# Reading an antibody interface with a GIY-YIG nuclease family protein

The target is a GIY-YIG nuclease family protein: MKGIYVLIILVDKNIDVNVGALGKISFKKGLYAYVGSAQNNLEKRVKRHFKKHKRSFWHIDYLLLKTHVKIVKVFYKDAGKAEECRVAEELNRKGAPITGFGSSDCKCKSHLIRIKDYWFLKESMEEMNS

The starting antibody Fv, numbered sequentially along each chain, is: VH: QLQLQESGPGLVKPSETLTLTCTVSGGSVSDNHYDWVWIRQPPGKGLEWIGHIFVGGITNYNPSLKSRVTVSVDTSKNQFSLKLNSVAATDTALYYCARTGEGSLGNAFDIWGQGTLVTVSS VL: QSALTQPASVSGSPGQSITISCTGTSSDVGDIYSISWYQQHPGKAPELMIYKDSKRLSGVSDRFSGSKSGNTASLTISGLQAEDEADYYCSSPLSDSTSVFGGGTKLTVL

In silico complex, binder last:
Amino acid sequence: MKGIYVLIILVDKNIDVNVGALGKISFKKGLYAYVGSAQNNLEKRVKRHFKKHKRSFWHIDYLLLKTHVKIVKVFYKDAGKAEECRVAEELNRKGAPITGFGSSDCKCKSHLIRIKDYWFLKESMEEMNS
Amino acid sequence: QLQLQESGPGLVKPSETLTLTCTVSGGSVSDNHYDWVWIRQPPGKGLEWIGHIFVGGITNYNPSLKSRVTVSVDTSKNQFSLKLNSVAATDTALYYCARTGEGSLGNAFDIWGQGTLVTVSS
Amino acid sequence: QSALTQPASVSGSPGQSITISCTGTSSDVGDIYSISWYQQHPGKAPELMIYKDSKRLSGVSDRFSGSKSGNTASLTISGLQAEDEADYYCSSPLSDSTSVFGGGTKLTVL
């Protein structure tokens, strides 16, 4: 299946991460939302994000491979790129975006945002049960 | 079948700390689908949201209580707790624990405890 | 002062329809977040009735309906019955990552 997804990521202590061409980025302890999409197999794409032994391809791979970083919740929706960009833009308004992270196709600042809650996502998306 | 049960003292003296515990049965306090909530109701008055705790230990509190309140989870006992410091007579209320439902229910509180009365008196 | 304003009381006779309003004082209530409604009988814990503005929880009578227009939500009870006599509360998340209840409405069945 195809769709968009949001990973809720816990960073349980302050860390520095080298994120490919973006360089070194400091991540404060807290909760983060990452917006992504899959054209073919959303469940397989999400499962890949849980793997700790993989080659880094996307910006998010560099973060998720770190100790003290884990995915704690997943939201999804059967929707296309326009909705991916809309969700990212809304999260950018509500939270603290990591500028330039994961977004070259949208006008928003980032697809990775430090957040205080995920209530917007609970209102508009489905929660993955695994 | 999930149930919530409040426990704690019925009587607390002014200036002391109120500690209440909510025991989760038929489910897990560690279930990332849910957020755990404290709500109170002074006698003859309306409901007041106190605060919540959700995944990763993230808490948010009613601004009017924020300086005095702490919510926490004890996964080993399958419980979450409320601490309210420096209580006064105005803290006399029925205290409820609750949860937010699964995402299909949005942010609604779908399961509530029965409530426990706390009286602040000398 | 609550960010959600409800009338203190409403009344109606058996068989009539009544409406309880819940008005937000900020655009967040009308734009992003949905309203939920709770019924509380004397001596009982509140019970969820309506979520996401208009959706009934399973087991709730279709005499209860919810709606929202702008920043005002409404709970309508048709075919009023004696058992509907209770306190009713609306609730919403707020943009500061907290939640709020309305002040509550006492429904009296005459």

All structures here are modelled, and every effect on binding is a prediction that no experiment has checked.

## The VH loops facing target K122 and K116

The first candidate carries VH G106Q in CDR-H3, where the glycine backbone hydrogen-bonds to target K122. The substitution is predicted to be severely damaging, and the starting design remains the baseline. No reliable bound arrangement emerges. Glycine fits tight spaces and adopts backbone angles that other residues find costly, so the loop may need it to reach the lysine.

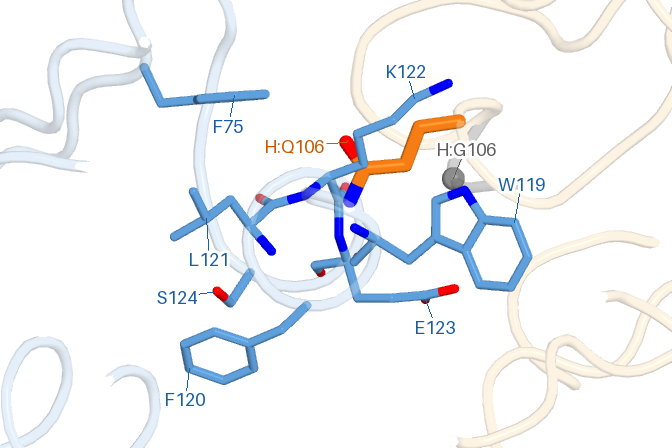
VH G106Q is overlaid on the baseline pose near target K122 and E123, with the old residue gray, the new one orange and the target blue. Throughout, dashed lines are the polar contacts of just the one model drawn; the text follows the consensus of the predictions, so the two can differ.

In CDR-H2, VH N60E replaces an asparagine that only grazes target K116. This candidate is far inferior by the score, and its placement on the target is uncertain. A glutamate near a lysine looks attractive, but proximity does not guarantee a salt bridge, and the faint original contact does not explain so large a loss.

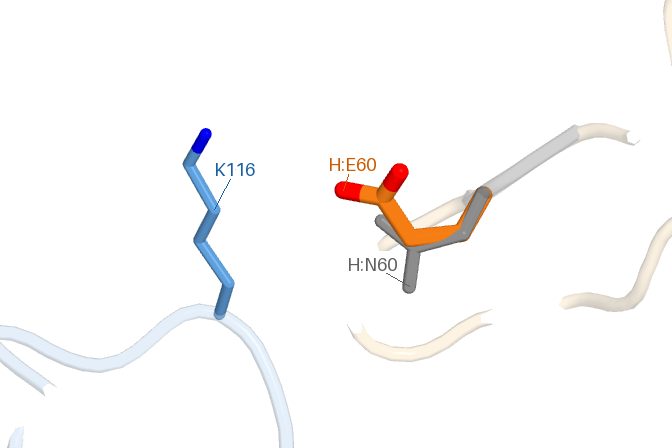
VH N60E is overlaid on the baseline pose beside target K116.

VH G103S adds a small hydroxyl side chain where a CDR-H3 glycine brushes target K122 and E127. The modelled interface improves, and this candidate becomes the baseline. The serine rests against K122 and hydrogen-bonds to E127, while VH T100 loses its hydrogen bond to K122. Engaging both target residues with one short side chain probably outweighs that loss.

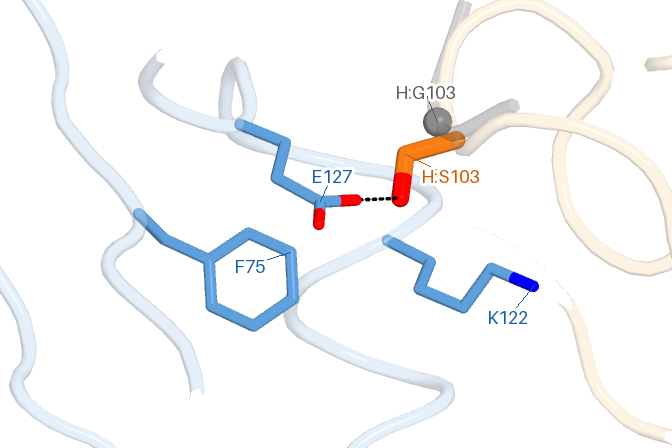
VH G103S is shown with target F75, K122 and E127.

## CDR-H3 and CDR-L3 along the target's acidic residues

VH N107Y puts an aromatic ring in place of an asparagine that lies against target W119 and hydrogen-bonds to target E123. The modelled interface deteriorates sharply. There is no trustworthy complex to inspect, but tyrosine may be too bulky to fit against this target helix as the compact amide does.

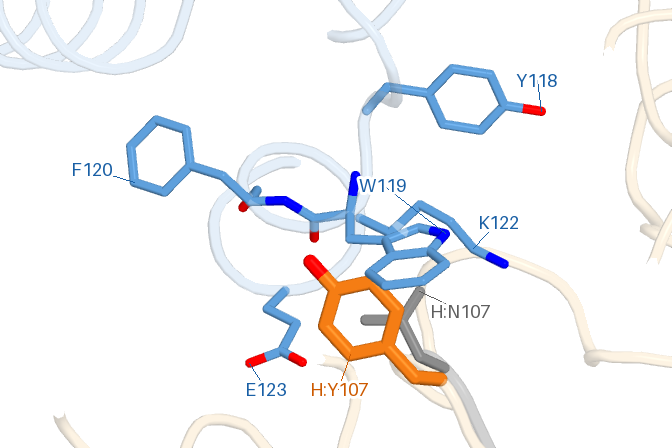
VH N107Y is overlaid on the baseline pose near target W119, F120 and E123.

Next, VH S103D changes the serine that contacts target K122 and hydrogen-bonds to target E127. The result is far inferior by the score, with no dependable binding geometry. Aspartate could in principle pair with the lysine, but it cannot donate the serine's hydrogen bond and would likely repel the glutamate.

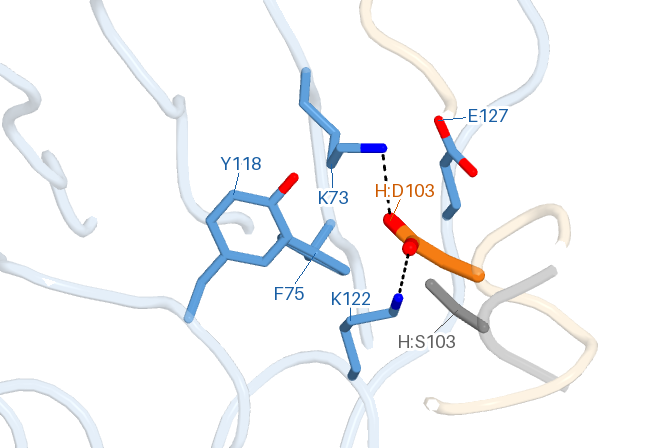
VH S103D is shown with target F75, K122 and E127.

In CDR-L3, VL S97E replaces a serine that sits against target D117 and hydrogen-bonds to it. This substitution is predicted to be highly damaging, and the Fv cannot be placed with confidence. The likely chemistry is similar: a small donor that suits a carboxylate gives way to a longer side chain bearing a second negative charge.

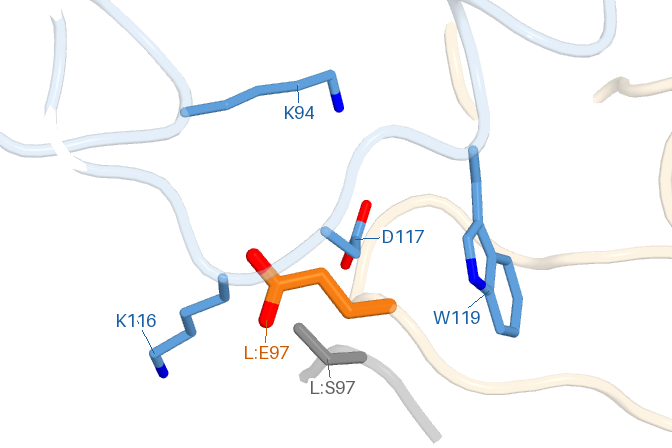
VL S97E is shown with target K116, D117 and W119.

VH G106V introduces a branched hydrophobic residue at the glycine whose backbone bonds to target K122. The modelled interface deteriorates badly, leaving no well-defined complex. Valine and glutamine differ greatly in chemistry yet fare alike, which suggests that this position depends on glycine's size or backbone freedom.

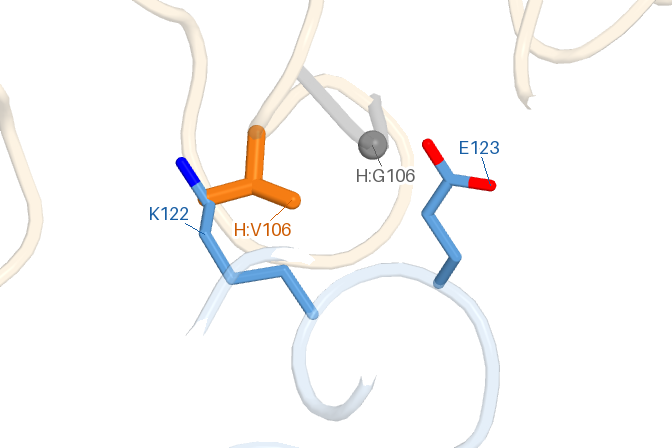
VH G106V is overlaid on the baseline pose beside target K122 and E123.

VH N107Q lengthens by one carbon the amide side chain that touches target W119 and bonds to target E123. By the score, the candidate is greatly inferior to the baseline, and its contacts cannot be read reliably. Taken with the tyrosine result, this points to a strict limit on reach: the same amide on a longer stalk may overshoot its partner.

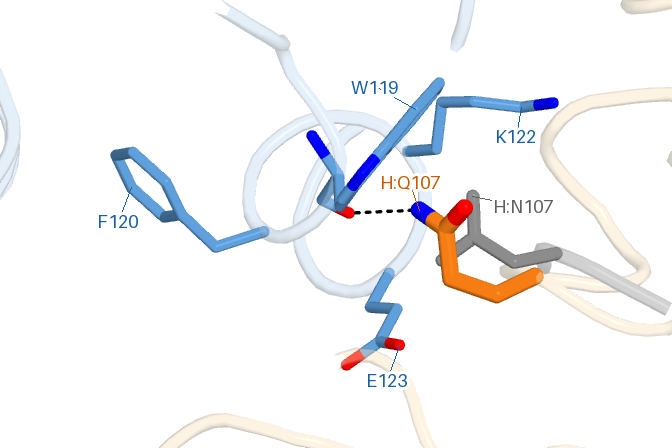
VH N107Q is shown with target W119, F120, K122 and E123.

VH E102L swaps a charged CDR-H3 residue for a hydrophobic one, at a position with no persistent target contact. It is predicted to be strongly advantageous, and it joins VH G103S in the baseline.

The leucine makes no persistent contact either, but other residues shift. VH D35 and VH F54 now lean on target W119, and the VL S97 backbone gains a hydrogen bond to that tryptophan, while VH F54 leaves target D117. The benefit therefore seems indirect. Leucine may favor a better loop shape, or removing a negative charge may ease the approach to an acidic stretch of the target; the contacts cannot separate these ideas.

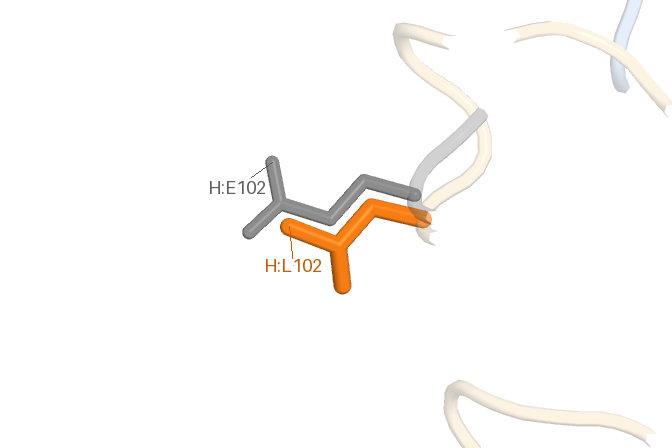
VH E102L is shown with no target residue close enough to be drawn.

## CDR-H2 and the target's hydrophobic patch

VH F54L replaces a ring that nestles against target L31, Y118 and W119 with a smaller aliphatic side chain. The modelled interface deteriorates. Leucine keeps the two aromatic partners but loses L31. Nearby, VH V55 loses target L31 and Y118, and VH D35 loses target W119. New contacts from VH N32 to target V72 and from VH V55 to target K73 apparently do not compensate. The broad phenyl ring probably helps hold the whole patch together.

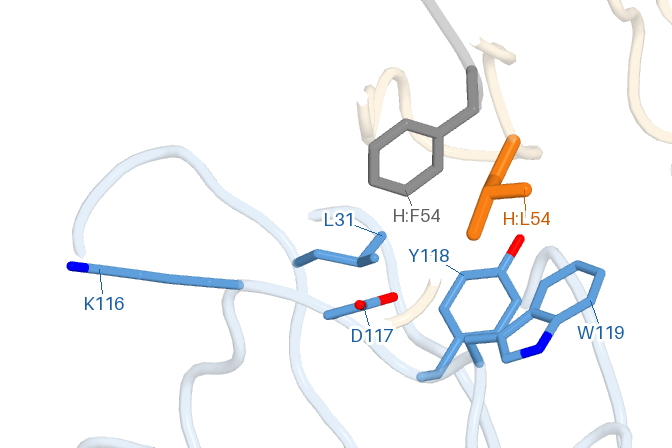
VH F54L is shown with target L31, Y118 and W119.

## Around target E127 and K94

In CDR-H1, VH H33Y enlarges a histidine that makes only glancing contact with target K73 and E127. This candidate is inferior by the score. The tyrosine lies along target E127, N129 and S130 and hydrogen-bonds to the backbone of target M128, so the contacts alone do not explain the decline. One possibility is that this end of the target chain is mobile and costly to pin down.

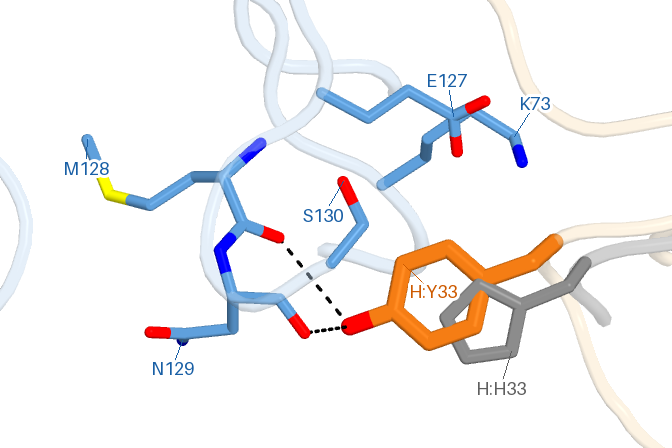
VH H33Y is shown with target K73, E127, M128, N129 and S130.

VH S103Q extends the serine that now rests on both target K122 and E127 and hydrogen-bonds to the latter. The modelled interface deteriorates steeply, with no convincing docked arrangement. Glutamine can also donate a hydrogen bond, so its extra length is the likelier problem.

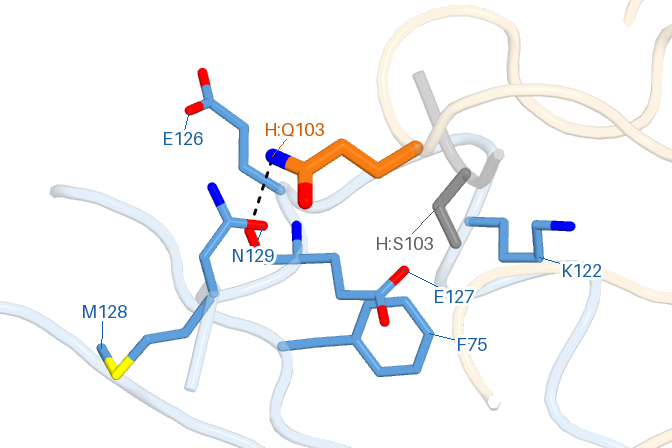
VH S103Q is shown with target F75, K122, E126 and E127.

In CDR-L1, VL Y33K replaces a tyrosine that hydrogen-bonds to target K94 and touches target W119. The substitution is predicted to be damaging. The new lysine sits close to K94, where the like charges probably repel. Hydrogen bonds from VL S34 to target E123 and from VL S97 to target W119 also disappear, as does the contact between VH F54 and W119. Gains elsewhere, including a bond from VH D35 to target Y118, do not appear to offset this.

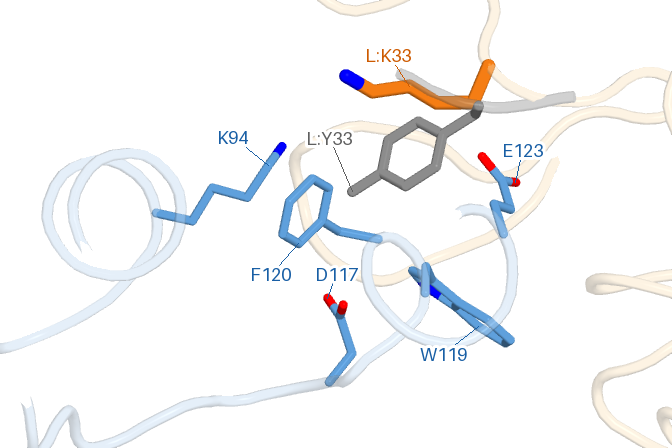
VL Y33K is shown with target K94, W119 and E123.

VH H33F places a nonpolar ring at the histidine that skims target K73 and E127. The modelled interface deteriorates, although phenylalanine makes contact with target E127 and N129. Both larger rings add contacts and fall behind histidine, so tyrosine's hydroxyl is unlikely to be the sole cause of its result.

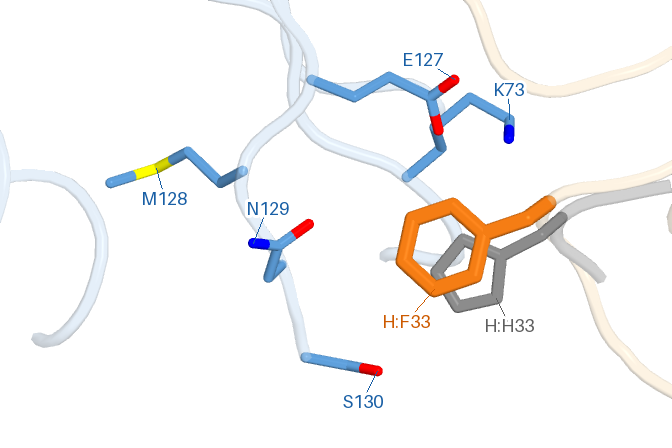
VH H33F is shown with target K73, E127 and N129.

VH S103G restores the starting glycine, removing the side chain that touches target K122 and bonds to target E127. The candidate is far inferior by the score and yields no reliable complex. This supports a role for the serine, although the starting design does dock with glycine here. The loop may depend more on serine once VH L102 is beside it.

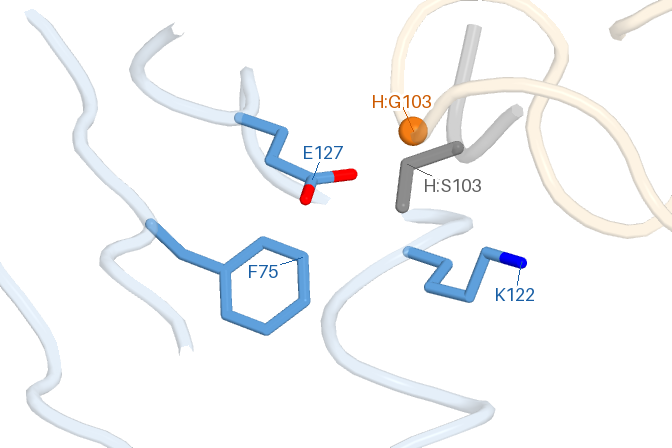
VH S103G is shown with target F75, K122 and E127.

## The interface as a whole

The best design of the series carries VH G103S and VH E102L. It is far superior to the start by the score, and its interface is predicted with confidence.

Its sequence is: VH: QLQLQESGPGLVKPSETLTLTCTVSGGSVSDNHYDWVWIRQPPGKGLEWIGHIFVGGITNYNPSLKSRVTVSVDTSKNQFSLKLNSVAATDTALYYCARTGLSSLGNAFDIWGQGTLVTVSS VL: QSALTQPASVSGSPGQSITISCTGTSSDVGDIYSISWYQQHPGKAPELMIYKDSKRLSGVSDRFSGSKSGNTASLTISGLQAEDEADYYCSSPLSDSTSVFGGGTKLTVL

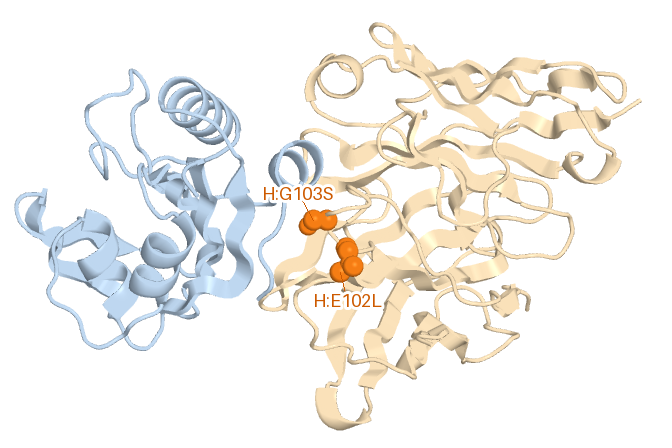
The final complex shows the target in pale blue and the binder in pale orange, with the changed side chains, VH L102 and S103, as orange spheres.

The predictions favor a binder that surrounds target W119 and K122. The tryptophan is met by VH D35, H52, F54 and N107, together with VL Y33 and S97. The lysine takes a salt bridge from VH D35 and backbone hydrogen bonds from VH G101 and G106. Beside them, hydrophobic VH F54, V55 and I58 cover the patch formed by target L31, V72 and Y118, with phenylalanine preferred to leucine at VH 54.

At the target's acidic residues, the models prefer short, neutral hydrogen-bond donors: VL S97 for D117, VH N107 and VL S34 for E123, and VH S103 for E127. They also favor glycine at VH 106, tyrosine at VL 33, and leucine over glutamate at VH 102, even without direct contact there.

The predictions argue against acidic residues at VH 60, VH 103 and VL 97, a positive charge beside target K94, and longer side chains at VH 103, 106 and 107. They also disfavor larger rings at VH 33, where touching more of the target does not make a better design.